Researcher: The target is a ParE-like toxin domain protein of a type II toxin-antitoxin system from Alicyclobacillaceae: MIPFFHRPPFERYIKKLVEKPLKNLFQEAVMDILTNPYCGQIKVGDLQGFWGYDIQYKGINYEIAYVIIENDDGSPQSVVFYMAGTRENFWNEIKRYLR

The starting binder is a 116-residue nanobody: QLQLVESGGGLVQAGGSLRLSCTASGSIVNAGWFRQGPGKEREFVAVILFDGIFIYYVDSVKGRFTISRDNAKNTLYLQMNSLKSEDTAVYYCAAQESSDSPTFYWGKGTRVTVSS

Backbone model:
């Protein structure tokens, strides 16, 4: 389990989760990322540097947006959780947060 | 600057119990207990994340240790039951007060020695 941090939008999203099975999927996803940060999907273009982890629940795709901070040798040093949400406008919300 | 003060360590016989406390100088969001045994690297023991919503334990302590927090007192606890000699370590509290910066604060540690 590597060191990690999170941004306020991620914390707010996790706190708003009501359904226990969905909470459990997010809890498992956080541990998966902290065990192997490269288990997600790397983003490109305007989102270069971000990774996404997909969670499917009741026909809805949820995603966790995070960044991997690497050591000089390329090994993972820490993870920063930025935001979670559904796919429709999720990455646009991340771009607004970064401004 | 968040300050963390641990207490509750000591010498205990195998099978015994200890309760560690960590008092923070302010509100915390993510916190945990970590330990470093003789000649070993520091490892996580238990973490309580997102103001208490996610709790994790290392496999070797599951069912024996319980992490909890008292937000009114800004205090983190580790209840350690059924202690084994392999639990001998310096135990560290770590906490993050805000999510806008990747800064964790660490206590000085409290020594736990489990004798057979």
């Amino acid at each position: 389990m590597i060191p990690f941090f999170h941004r306020p939008p991620f914390e707010r999203y996790i706190k708003k989760l009501v359904e226990k099975p969905l909470k459990n999927l997010f809890q498992e996803a956080v541990m998966d990322i902290l065990t192997n940060p490269y288990c997600g999907q790397i983003k490109v273009g305007d989102l270069q540097g971000f990774w996404g982890y997909d969670i499917q629940y009741k026909g809805i795709n949820y995603e966790i947006a995070y960044v991997i901070i690497e050591n000089d040798d390329g090994s993972p040093q820490s993870v920063v959780f930025y935001m979670a949400g559904t796919r429709e406008n999720f990455w646009n919300e991340i771009k607004r947060y970064l401004r | 600057q968040l300050q963390l003060v641990e207490s509750g360590g000591g010498l205990v016989q195998a099978g015994g119990s200890l309760r560690l406390s960590c008092t923070a100088s302010g509100s915390i969001v993510n916190a945990g207990w970590f330990r470093q045994g003789p000649g070993k690297e520091r490892e996580f023991v238990a973490v309580i994340l997102f103001d208490g919503i996610f709790i994790y334990y290392v496999d070797s302590v599951k069912g024996r240790f319980t992490i909890s927090r008292d937000n009114a007192k800004n205090t983190l606890y580790l209840q350690m039951n059924s202690l084994k000699s392999e639990d001998t370590a310096v135990y560290y509290c770590a906490a993050q007060e805000s999510s806008d910066s990747p800064t964790f604060y660490w206590g000085k540690g409290t020594r736990v020695t489990v004798s057979s």

Where do they meet?

Modeller: The target offers strand residues F4, F5, H6 and F81, loop residues M1 and P3, and helical surfaces spanning F10 to K15 and K23 to M31. Binder N30, L49, S99, P102 and F104 meet the target's F4 to H6 stretch, while binder F50, D51, I53, F54 and Y56 reach the helices. Numbering is sequential along each chain, with no antibody scheme. All structures and binding effects here are computed, so experiments might show something different.

Researcher: What does F50Y/Y56R/S99D do to the binder?

Modeller: It is predicted to be strongly deleterious. Originally, F50 rests against target H6, F10 and I14, Y56 against target Q27 and M31, and S99 against target H6. The variant cannot be placed reliably. Adding a hydroxyl and charges at largely uncharged contacts may be costly, but no single mutation can be blamed.

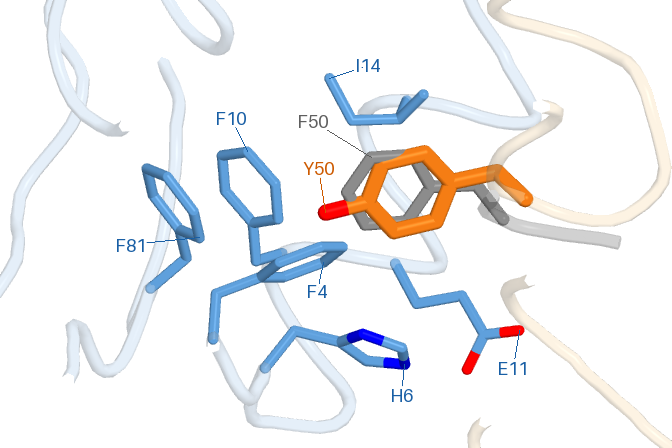
F50Y near target H6, F10 and I14, with the old side chain gray, the new one orange and target residues blue. Throughout, dashed lines are the polar contacts of just the one model drawn; a bond that most other predictions lack is treated as absent in the text.

Researcher: And Y56W/S101I/F104L?

Modeller: That scores below the starting design, which remains the incumbent. W56 adds contact with target E28 but loses tyrosine's hydrogen bond to the target Q27 backbone. L104 meets target P3 instead of F5, and I101 finds no lasting partner. The lost bond or the lost ring at 104 could be responsible.

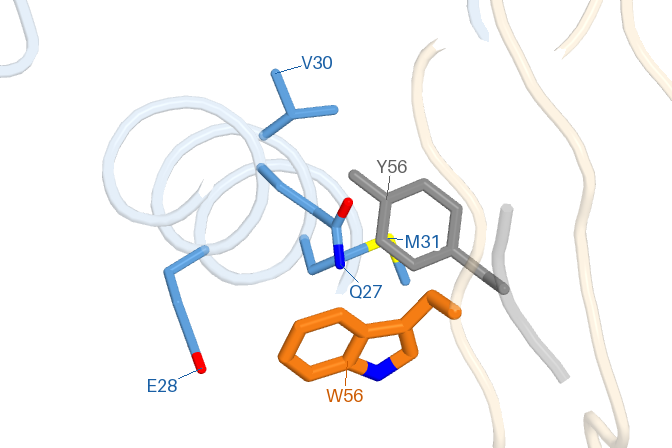
Y56W beside target Q27, E28, V30 and M31.

Researcher: What about F104W alone?

Modeller: It is predicted to be beneficial and becomes the incumbent. Where phenylalanine lies against target F5, tryptophan lies against target F4 and hydrogen-bonds to its backbone. Binder Q96 gains a bond to that backbone too. The indole probably suits this strand because it combines a broad aromatic face with an NH donor.

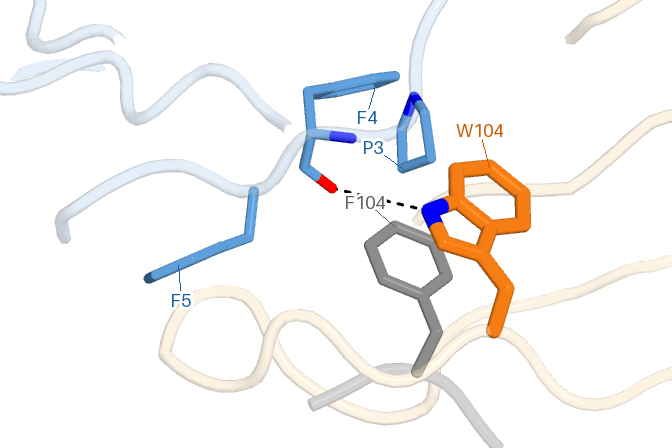
F104W with target P3, F4 and F5.

Researcher: How does S99F fare on that background?

Modeller: It scores below the incumbent. Either residue touches target H6 and forms a backbone-to-backbone hydrogen bond with it, and phenylalanine also reaches target P8. These contacts do not explain the decline.

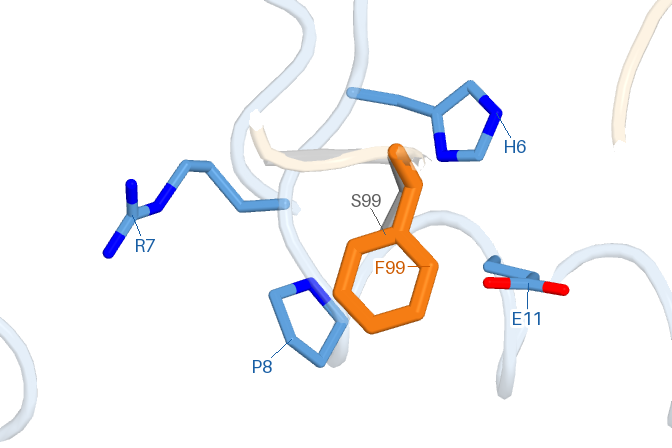
S99F near target H6, R7 and P8.

Researcher: And N30F?

Modeller: The mutation is predicted to be damaging. Asparagine contacts target F4 and hydrogen-bonds to target H6. Phenylalanine touches both, but its ring cannot supply that bond, which may be the cost. Elsewhere, binder F50 gains contact with target E11, while binder D51 stops packing against target K15.

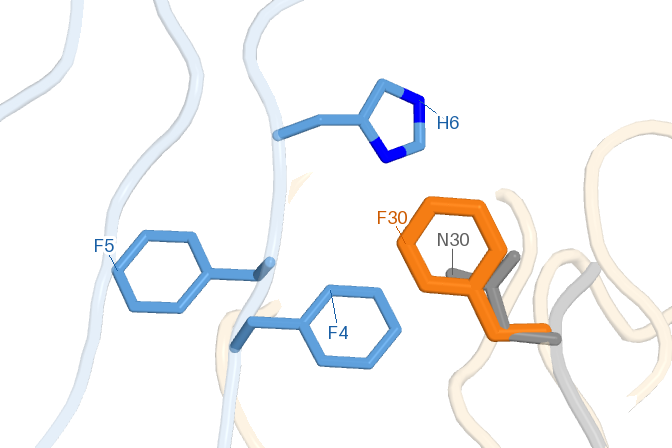
N30F beside target F4, F5 and H6.

Researcher: What happens with G52D/I53V/W104F?

Modeller: This variant scores below the incumbent. Position 52 has no stable target contact either way, and V53 keeps isoleucine's partners, target I14 and K15. F104 gives up the bond to the target F4 backbone, and binder D100 loses a salt bridge to target R7. Undoing F104W is a plausible cause, though the other mutations may contribute.

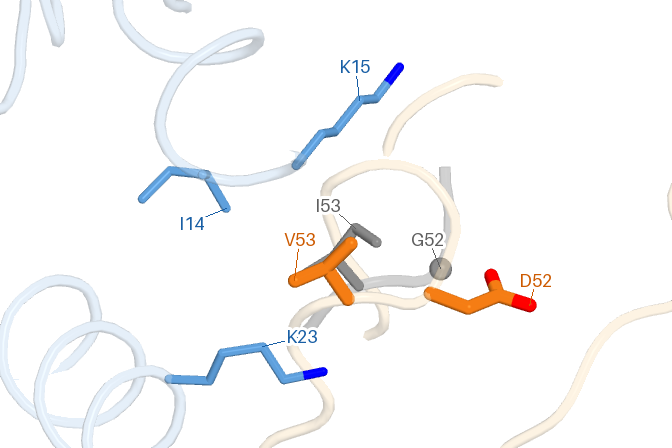
I53V and G52D with target I14, K15 and K23.

Researcher: And F54Q/I55L/S99D?

Modeller: It is predicted to be severely damaging, leaving no dependable binding arrangement. In the incumbent, F54 nestles among target I14, F26, Q27 and V30, a mostly nonpolar patch that glutamine probably suits poorly. Binder I55 and S99 hydrogen-bond to target Q27 and H6 respectively, so their replacements could matter too.

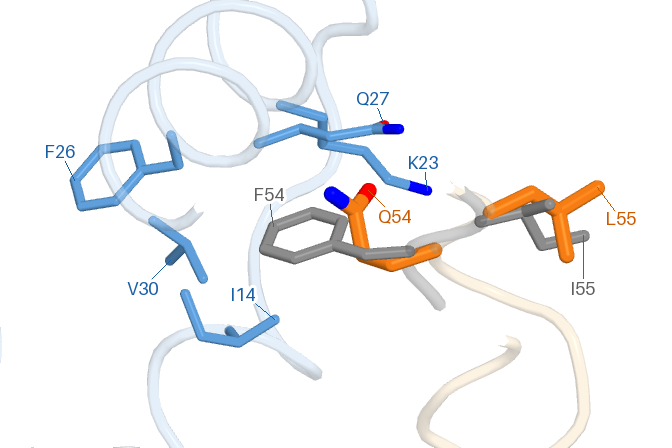
F54Q and I55L overlaid on the earlier design's pose, near target I14, F26, Q27 and V30.

Researcher: What about N30Y/L49F/Y56W?

Modeller: The combination is predicted to be deleterious. Y30 still hydrogen-bonds to target H6, and F49 still meets target F4. W56 again reaches target E28 but loses the bond to the target Q27 backbone, and binder D51 loses its packing against target K15. Those losses, or crowding from three larger side chains, may account for it.

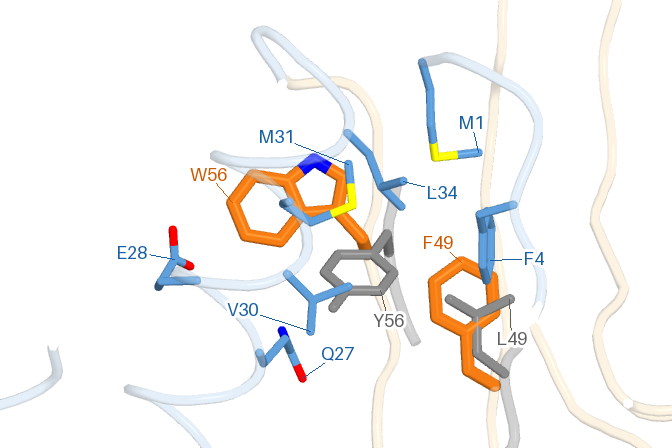
Y56W and L49F with target F4, Q27, E28 and M31.

Researcher: What does F54S do by itself?

Modeller: It scores far below the incumbent, and no reliable complex emerges. Serine is small and polar, so it presumably cannot fill the ring's place among target I14, F26, Q27 and V30. As a lone mutation, it points to F54 as an anchor of the predicted interface.

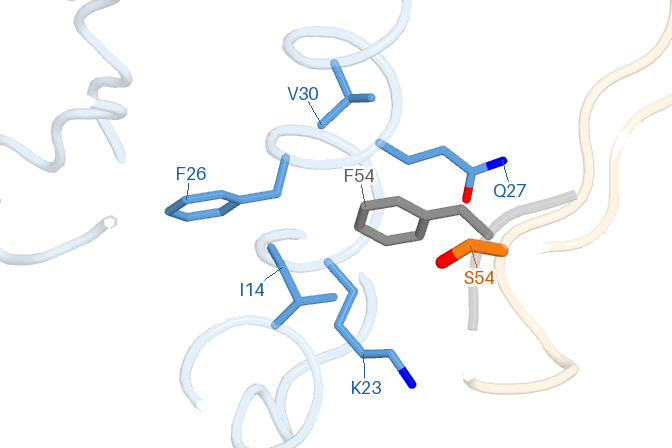
F54S overlaid on the earlier design's pose, among target I14, F26, Q27 and V30.

Researcher: And F54L/Y56S/S101E?

Modeller: That is predicted to be damaging. L54 keeps target I14, Q27 and V30 but misses F26. S56 loses the bond to the target Q27 backbone, E101 has no consistent partner, and binder N30 loses its bond to target H6. The decline is milder than with F54S, suggesting that leucine partly substitutes for the ring.

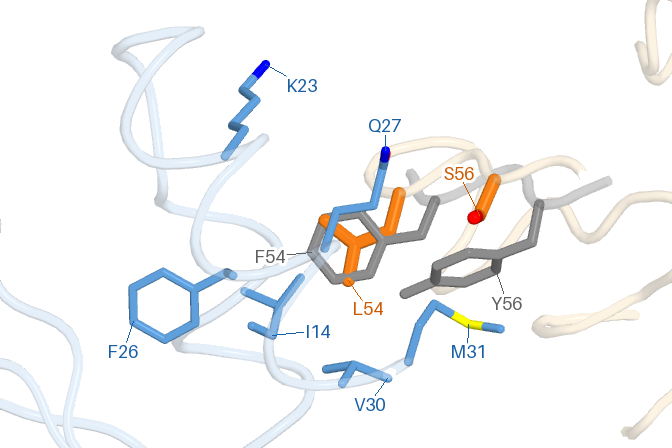
F54L and Y56S with target I14, F26, Q27, V30 and M31.

Researcher: How about D100G?

Modeller: It is predicted to be advantageous and joins F104W in the incumbent. Aspartate's salt bridge to target R7 disappears, glycine only grazes target F5, and binder V29 gains contact with target H6. Glycine's flexibility may let the loop settle better. A salt bridge can also be worth little, since both charges must shed water to form it.

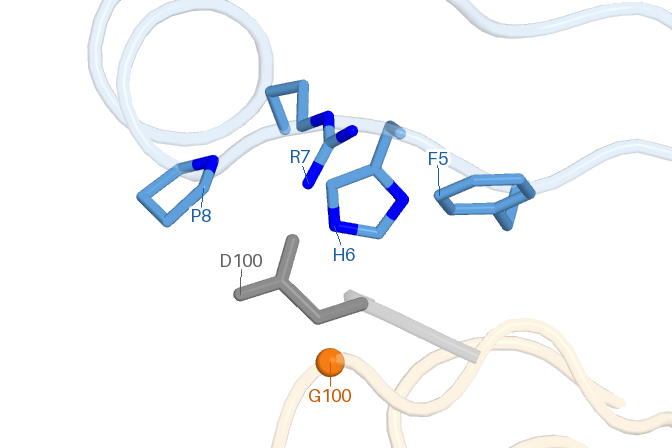
D100G near target F5, H6, R7 and P8.

Researcher: And Q96L?

Modeller: It scores below the new incumbent. Glutamine hydrogen-bonds to the target F4 backbone and touches target F5, whereas leucine only rests against target P3 and F4. Some packing appears elsewhere, but binder N30 loses its bond to target H6, and binder D51 its salt bridge to target K15. Added nonpolar contact apparently fails to replace these polar links.

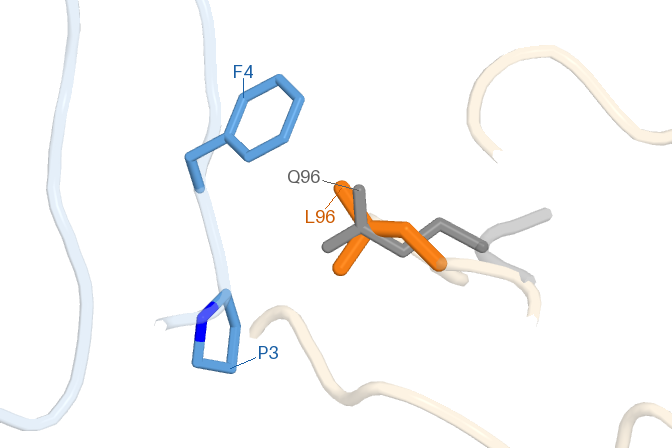
Q96L beside target P3 and F4, with the old binder overlaid on the new pose.

Researcher: What comes of V29H/L49A/I53V?

Modeller: This variant is predicted to be beneficial, and all three mutations carry forward. H29 hydrogen-bonds to target E11, replacing valine's contact with target H6. A49 still touches target F4, which binder V47 and F50 now reach as well, although F50 leaves target I14. V53 meets target K15 and K23 besides I14. Smaller side chains may allow a closer fit, but the gain belongs to the set.

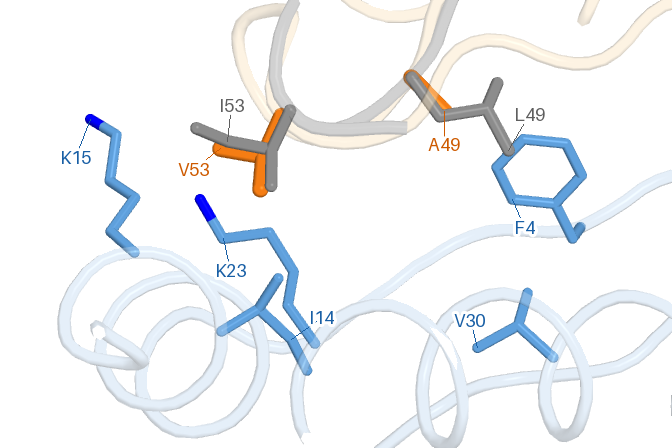
I53V and L49A with target F4, I14, K15 and K23.

Researcher: And H29R/G100T/S101Y?

Modeller: It scores far below the incumbent, and its placement is too uncertain to read contacts from. It replaces the histidine bonded to target E11 and enlarges two loop residues that only brush target F5. Arginine could in principle pair with glutamate, so its length or a bulkier, stiffer loop may be the difficulty.

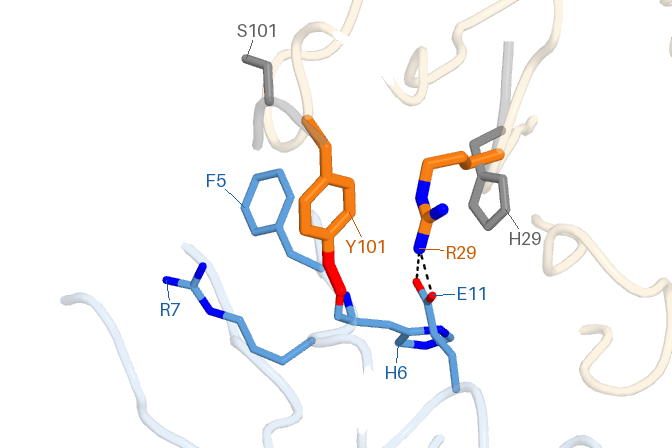
S101Y and H29R near target F5, H6, R7 and E11.

Researcher: What about D51E?

Modeller: It is predicted to be neutral, and the incumbent keeps D51. Both acids form a salt bridge with target K15 while sitting near the like charge of target E11. Glutamate loses a backbone hydrogen bond involving E11, and binder F50 loses target V30 and F81. Preserving the charge pair may be enough here.

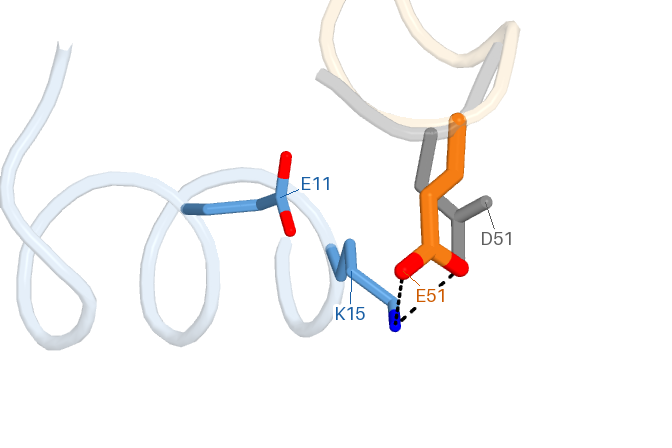
D51E with target E11 and K15.

Researcher: And N30V?

Modeller: That mutation is predicted to be strongly deleterious. Valine keeps contact with target F4 but loses the hydrogen bond to target H6. Binder V47, A49 and F50 all lose target F4, although F50 gains target I14 and binder W104 gains target F5. Together with N30F, this suggests that asparagine's small polar side chain helps align the surrounding interface.

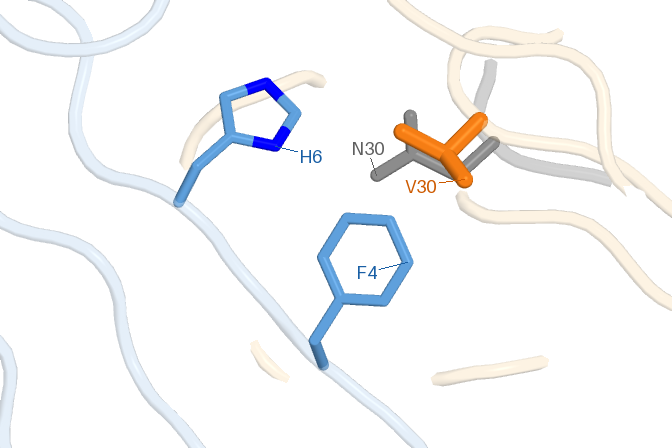
N30V beside target F4 and H6.

Researcher: Which design is best overall?

Modeller: The one carrying V29H/L49A/I53V/D100G/F104W, which scores far above the start and has a confidently predicted interface: QLQLVESGGGLVQAGGSLRLSCTASGSIHNAGWFRQGPGKEREFVAVIAFDGVFIYYVDSVKGRFTISRDNAKNTLYLQMNSLKSEDTAVYYCAAQESSGSPTWYWGKGTRVTVSS

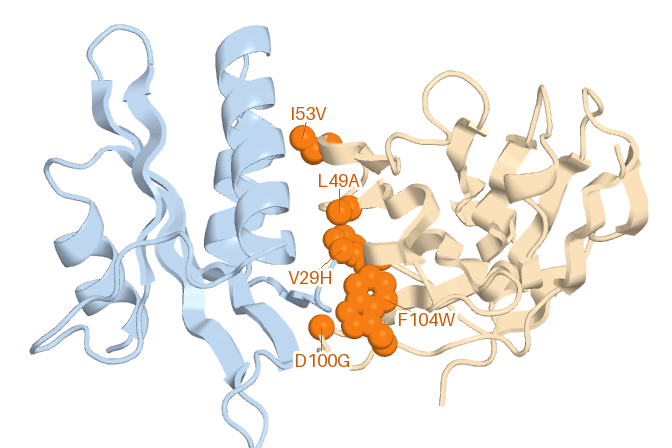
The whole final complex, with the target pale blue, the binder pale orange and side chains that differ from the start as orange spheres.

Researcher: What does this target want from a binder?

Modeller: Against the helices, the predictions favor aromatic side chains. The clearest case is binder F54, among target I14, F26 and V30. Binder Y56 covers target M31 while bonding to the target Q27 backbone, and binder F50 spans strand and helix residues, though both positions change only alongside other mutations. An acid at binder 51, either aspartate or glutamate, pairs with target K15.

Along the strand, they favor hydrogen-bonding side chains: binder N30 for target H6, and binder Q96 and W104 for the target F4 backbone. They also prefer glycine to aspartate at binder 100, and favor binder H29, A49 and V53 as a group.

They argue against a small polar residue at binder 54, nonpolar replacements at 30 or 96, and a bulky ring at 99. Extra contact alone is a poor guide, especially when it costs a hydrogen bond to the target's strand.